# Side-chain changes in a minibinder against an Acb2/Tad1 hairpin domain

The binder covers one face of a long helix in an Acb2/Tad1 hairpin domain-containing protein, along with an adjoining patch near the target's N-terminus. This surface mixes nonpolar side chains with acidic and basic ones, and the 65-residue minibinder lays two helices against it. All structures and effects on binding are computed, so they are plausible estimates rather than measurements.

Target sequence: MTKGEYRVGVTFNPSGDDQVAEIKSAAARLIDLIEGIATHSTSRVAIDDEASRERGRLKALAQTATEEAAMWAVKAATKPNRKEA

Starting binder, the first lead: QSFAEIQKKMDELAREAMRLKREYLAKKAAAEAAGDDDDEDEEELASLNEQMSSVMRAFNKVHDQ

## Round 1: M18R

Met18, in the binder's first helix, rests against target Glu68 and Trp72. In comparison to the current lead, the binder carrying M18R shows a predicted loss of affinity and is set aside. The variant has no reliable placement on the target. Although arginine could in principle pair with the glutamate, the tryptophan face probably suits an uncharged side chain better.

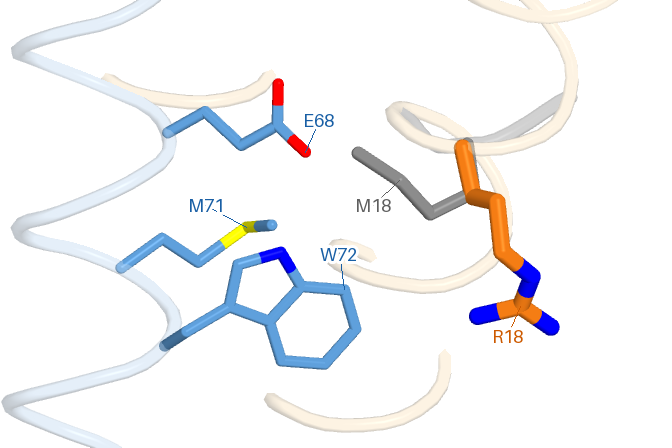
M18R overlaid on the earlier pose, with the old side chain gray, the new one orange, and target Glu68, Met71 and Trp72 blue. Only one of the repeated predictions is pictured each time, with dashes for its possible hydrogen bonds; only those that persist from model to model count as bonds in the text.

## Round 2: F3T/D64L

Binder Phe3 has no consistent target contact, while Asp64, in the binder's tail, hydrogen-bonds to target Thr11. Following F3T/D64L, the binder is predicted to bind about as strongly as before, and the lead is unchanged. Neither new residue engages the target steadily, which suggests that this peripheral hydrogen bond contributes little.

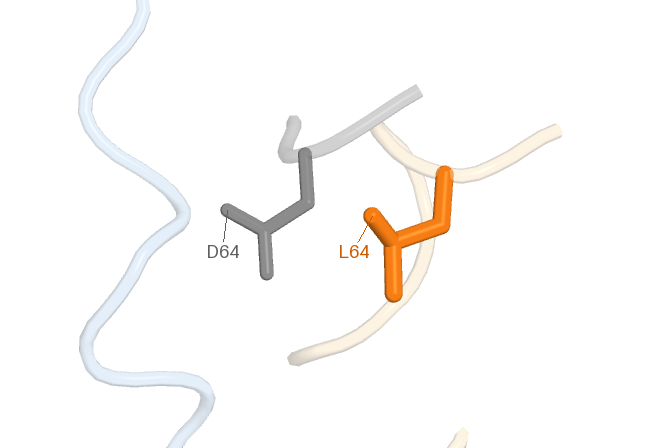
D64L, with the old binder overlaid on the new pose and no target residue near enough to draw.

## Round 3: N60M

Asn60, near the end of the binder's second helix, touches target Val8 and makes a backbone hydrogen bond with target Lys24. When N60M is introduced, predicted binding improves, and the variant becomes the current lead.

Met60 keeps both interactions and also packs against target Lys24, Ala70, Met71 and Val74. A flexible, nonpolar side chain likely fills this largely hydrophobic pocket better than a short amide, outweighing a lost contact between binder Ala17 and target Met71.

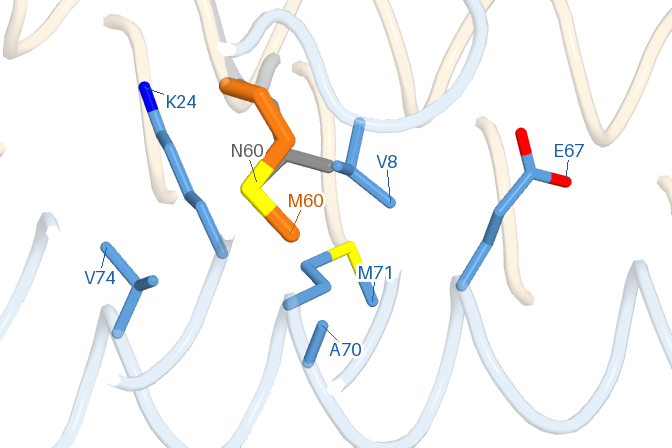
N60M among target Val8, Lys24, Glu67, Ala70, Met71 and Val74.

## Round 4: D11E

Asp11, in the binder's first helix, forms a salt bridge with target Lys75. With D11E in place, predicted binding falls, so aspartate stays. Glutamate preserves the bridge and binder His63 gains contact with target Val74, but binder Met60 loses its backbone hydrogen bond with target Lys24. The extra methylene may shift how the binder sits.

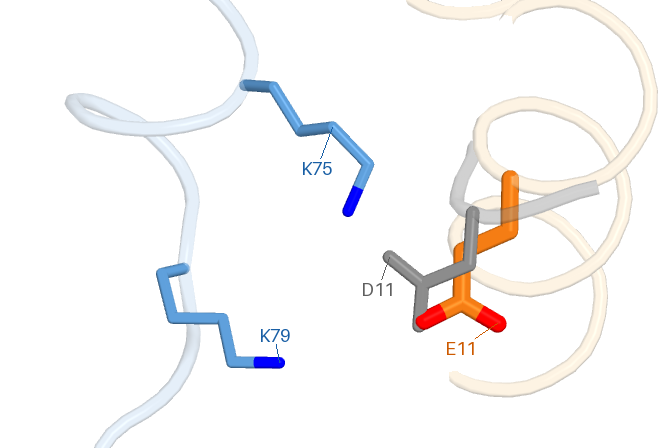
D11E beside target Lys75 and Lys79.

## Round 5: N49L/R57L

In the binder's second helix, Asn49 touches and hydrogen-bonds to target Thr64, while Arg57 lies against target Tyr6 and Arg7. Relative to the current lead, N49L/R57L makes a better binder in the prediction, and both mutations are carried forward.

Leu49 packs against target Ala60 and Leu61, whereas Leu57 only grazes target residues 6 to 9. Binder Met52 gains contact with target Glu68, and binder Met56 with target Met71. Better nonpolar packing at 49 and removal of a positive charge near target Arg7 could each help.

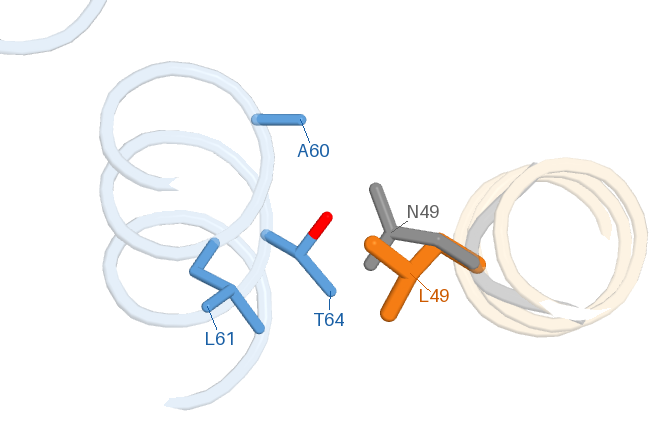
N49L with target Ala60, Leu61 and Thr64.

## Round 6: S53N/F59Y

Binder Ser53 hydrogen-bonds to target Arg7 and Glu67, and binder Phe59 sits against target Met71, Val74 and Lys75. The binder carrying S53N/F59Y shows a large predicted loss of affinity and is dropped. It finds no dependable binding position. Asparagine may be too long for serine's hydrogen bonds, or tyrosine's hydroxyl may fit its site poorly.

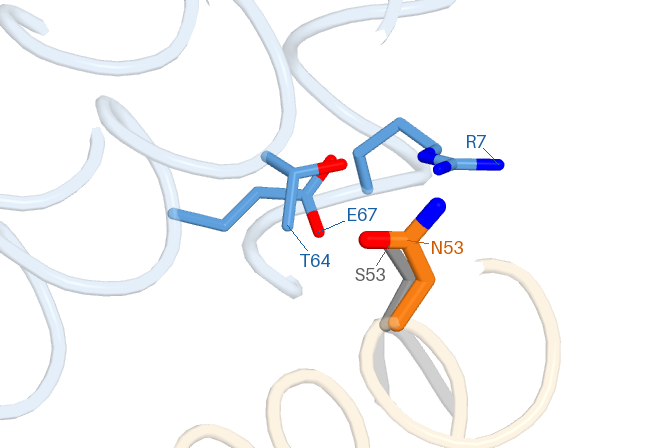
S53N overlaid on the earlier pose, near target Arg7, Thr64 and Glu67.

## Round 7: L49D/L57R

Binder Leu49 covers target Ala60 and Leu61, and binder Leu57 brushes the target's N-terminal patch. Following L49D/L57R, the binder is expected to bind much more weakly, so both leucines remain.

Asp49 hydrogen-bonds to target Thr64, and the restored Arg57 again meets target Tyr6 and Arg7. The contacts that binder Met52 and Met56 gained in round 5 disappear. Placing a carboxylate beside a nonpolar patch is a likely cost, though the arginine may share responsibility.

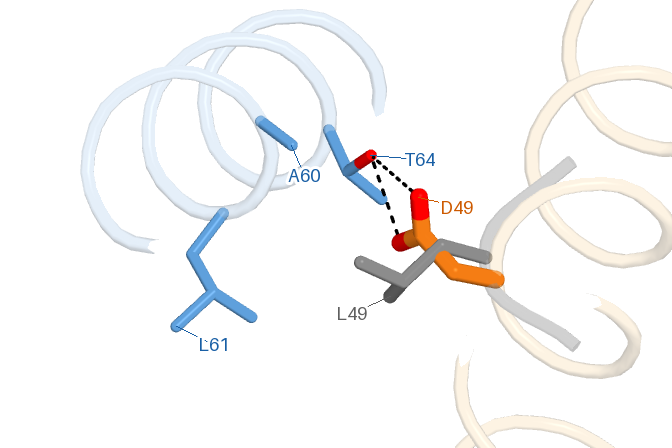
L49D with target Ala60, Leu61 and Thr64.

## Round 8: F3L/F59V

In the current lead, binder Phe3 touches target Pro80, and binder Phe59 spans target Met71, Val74 and Lys75. When F3L/F59V is introduced, modelled binding declines sharply, and the pair is discarded.

Leu3 makes no lasting contact, and Val59 reaches only target Met71. Binder Met52 and His63 also lose contact with target Glu68 and Val20, respectively. Valine is probably too small to replace the ring at 59, although that change is not tested alone.

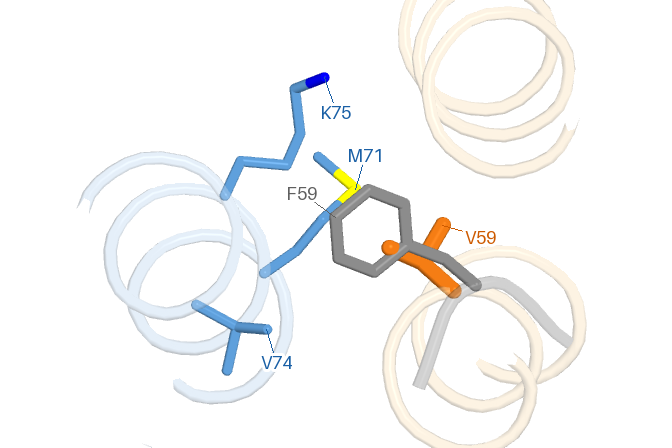
F59V facing target Met71, Val74 and Lys75.

## Round 9: K9E

Lys9, in the binder's first helix, has no regular contact with the target. With K9E in place, predicted binding falls, and lysine is retained. Glu9 does not engage the target either, so the contacts leave the result unexplained. The charge reversal might affect the binder's own helix or its longer-range electrostatics.

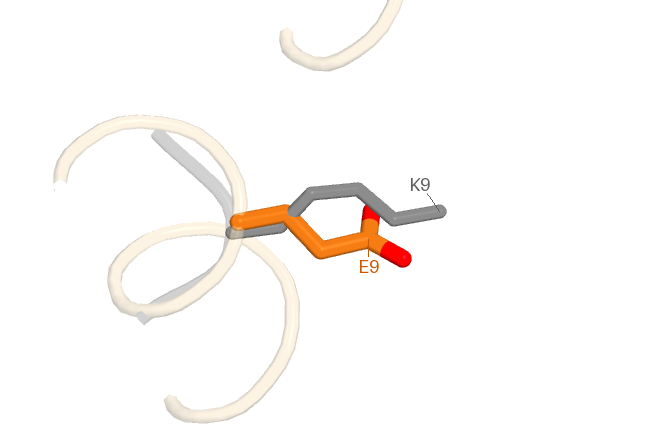
K9E, with no target residue close enough to show.

## Round 10: M10F/A14V

Binder Met10 lightly touches target Val74, Lys75 and Thr78, while binder Ala14 sits against target Met71 and Trp72. M10F/A14V makes a far poorer binder than the current lead in the prediction and is not kept.

Val14 has the same partners as alanine, but Phe10 has no stable ones. Binder Gln7 loses its hydrogen bond to the backbone of target Thr78, while binder Asp37 gains a salt bridge with target Arg57. Added bulk at either position may displace the first helix.

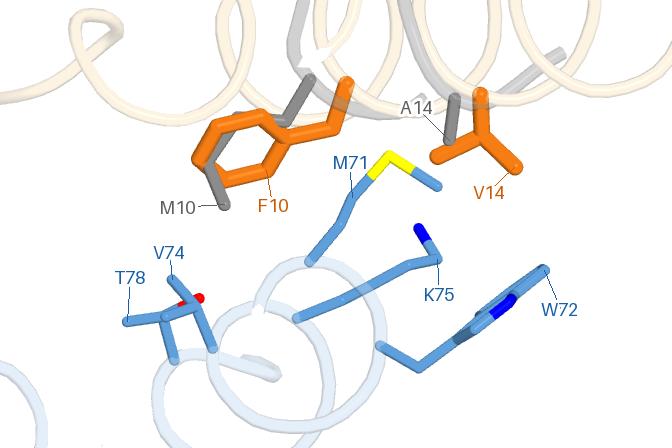
M10F/A14V opposite target Met71, Trp72, Val74, Lys75 and Thr78.

## Round 11: A17S/M56F

Binder Ala17 contacts target Met71 in the current lead, and binder Met56 lies across target Glu67, Glu68 and Met71. The binder carrying A17S/M56F shows essentially no change in predicted affinity, so the lead stands.

Phe56 keeps all three partners, while Ser17 just grazes target Met71. Binder Ala14 gains contact with target Lys75, and binder Met52 loses target Glu68. Position 56 appears to accept a ring, though the two mutations could offset each other.

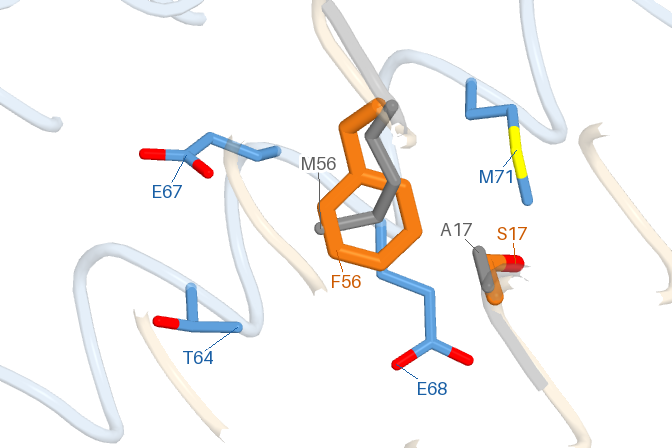
A17S/M56F near target Thr64, Glu67, Glu68 and Met71.

## Round 12: E42N/M60W

Binder Glu42 forms a salt bridge with target Arg57, and binder Met60 occupies the pocket lined by target Val8, Lys24, Ala70, Met71 and Val74. Following E42N/M60W, the binder is predicted to bind far more weakly, and neither mutation is adopted. Its position on the target is uncertain. Asparagine removes the bridging charge, and rigid tryptophan may overfill the pocket; either could account for the loss.

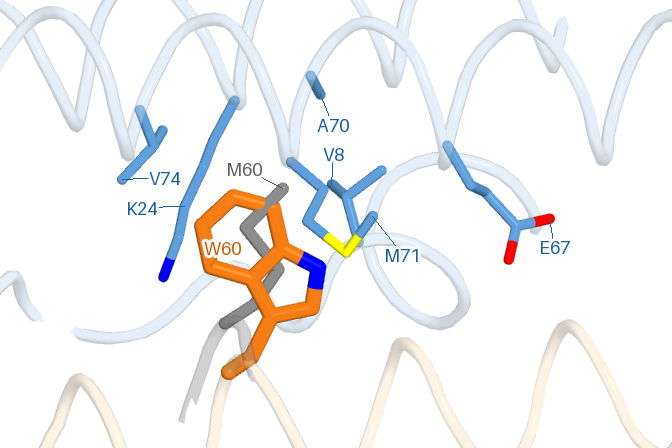
M60W among target Val8, Lys24, Glu67, Ala70, Met71 and Val74.

## Round 13: F59V/D64A

Binder Phe59 covers target Met71, Val74 and Lys75, and binder Asp64 now pairs with target Lys24. When F59V/D64A is introduced, computed binding declines steeply, leaving the lead as it is. No convincing complex emerges. Since replacing Asp64 was tolerated in round 2, suspicion falls on the missing ring, although Asp64 had a different partner then.

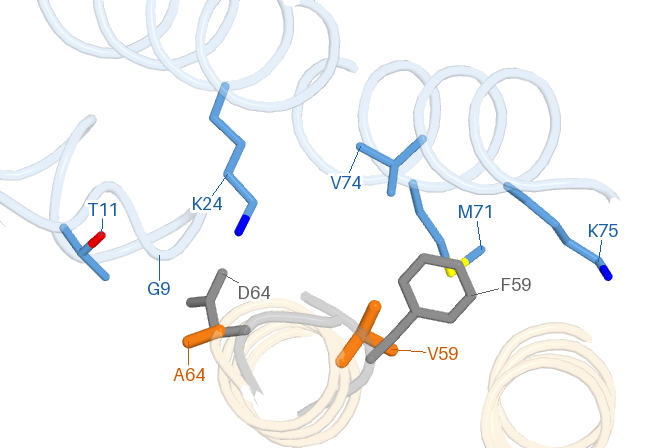
F59V/D64A overlaid on the earlier pose, with target Gly9, Thr11, Lys24, Met71, Val74 and Lys75.

## Round 14: F59Y/M60F

Binder Phe59 and Met60 share target Met71 and Val74, with the former also reaching target Lys75 and the latter target Val8, Lys24 and Ala70. With F59Y/M60F in place, predicted binding falls greatly, and the variant is rejected.

Tyr59 touches only target Met71, hydrogen-bonding to its backbone. Phe60 loses target Val74 and the backbone hydrogen bond with target Lys24. Binder Leu57 and His63 gain contact with target Tyr6 and Val74, respectively, while binder Met52 loses target Glu68. The larger side chains seem to unseat this end of the helix.

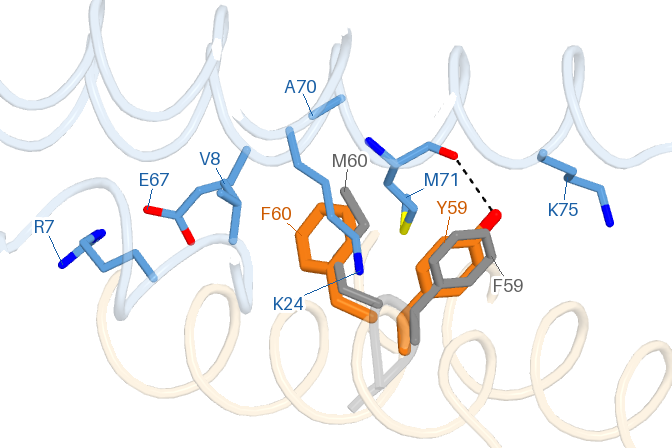
F59Y/M60F with target Arg7, Val8, Lys24, Glu67, Ala70, Met71 and Lys75.

## Round 15: F3E/K61T

Binder Phe3 rests on target Pro80, while binder Lys61 has no persistent contact in the current lead. F3E/K61T makes a better binder in the prediction, and this variant becomes the lead.

Glu3 has no steady partner, Thr61 only skims target Gly9, and binder His63 loses contact with target Val20. These contacts do not explain the gain. Both mutations make the binder more negative, but so did K9E, so net charge alone is an insufficient explanation.

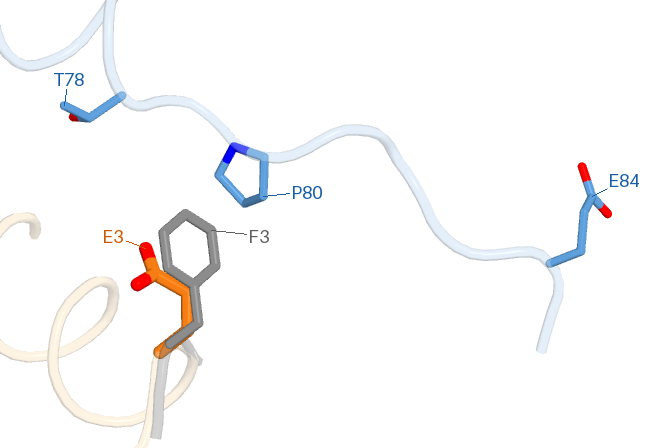
F3E near target Thr78, Pro80 and Glu84.

## Round 16: E42D

Glu42, in the binder's second helix, pairs with target Arg57. In comparison to the current lead, the binder carrying E42D shows about the same predicted affinity, and glutamate stays. Asp42 bridges to both target Arg53 and Arg57. Either acid appears adequate, perhaps because extra ion pairs add little at an exposed edge.

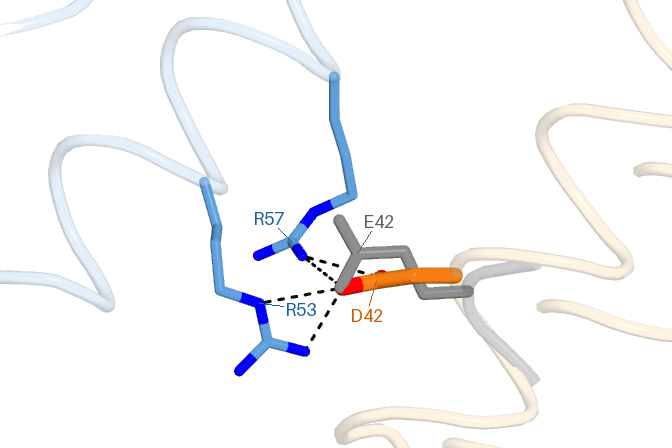
E42D with target Arg53 and Arg57.

## Round 17: Y24F/S53T

Binder Tyr24 lies against target Leu61, and binder Ser53 hydrogen-bonds to target Arg7 and Glu67. Following Y24F/S53T, the binder is expected to bind more weakly, and the pair is left out. Phe24 keeps its contact, and Thr53 retains both hydrogen bonds while packing against the same partners. No lost contact explains the decline, though threonine's branched side chain may crowd the site or suit the helix less well.

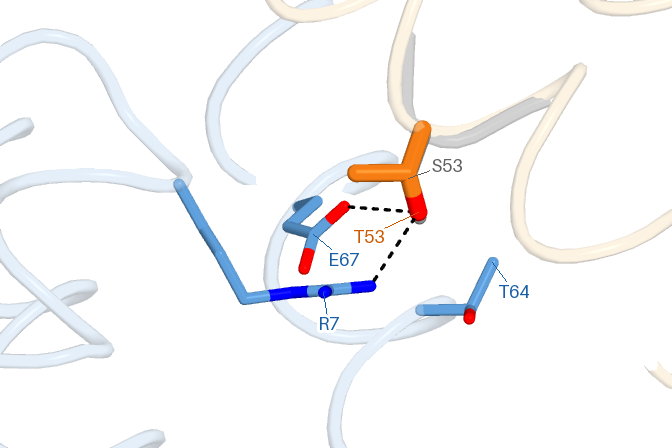
S53T beside target Arg7, Thr64 and Glu67.

## The resulting design

The best design overall is the round 15 lead, carrying F3E/N49L/R57L/N60M/K61T. Its interface is modelled with confidence, and it is predicted to bind far better than the starting binder.

Final sequence: QSEAEIQKKMDELAREAMRLKREYLAKKAAAEAAGDDDDEDEEELASLLEQMSSVMLAFMTVHDQ

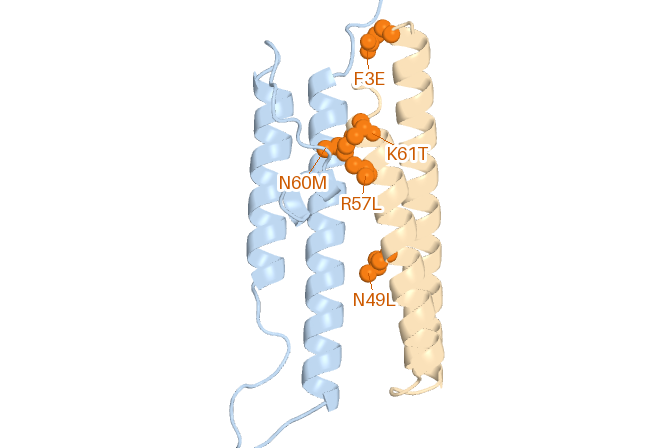
The final complex, with the target pale blue, the binder pale orange and side chains that differ from the start as orange spheres.

## What the predictions favor

The predictions favor fitted nonpolar side chains along the target's long helix. The clearest case is methionine at binder position 60, in the pocket between target Val8, Lys24, Ala70, Met71 and Val74. Paired mutations also support phenylalanine at 59 and leucine at 49, the latter over target Ala60 and Leu61 and introduced together with Leu57. Binder Met18 and the small Ala14 cover target Trp72, while position 56 appears to accept methionine or phenylalanine.

Polar contacts complete the interface. The favored arrangement keeps binder Asp11 opposite target Lys75, binder Ser53 between target Arg7 and Glu67, and either acid at binder position 42 facing target Arg57. The final model also pairs binder Lys21 with target Glu68 and binder Glu50 with target Arg7, though neither is tested.

The predictions disfavor binder Arg18, Glu11 and Glu9, each tried alone. Evidence from pairs argues against valine or tyrosine at 59, aromatic rings at 60, aspartate at 49 combined with arginine at 57, larger replacements for Ser53, and added bulk at 10 and 14. Across this surface, side-chain fit appears to matter more than an extra hydrogen bond or salt bridge.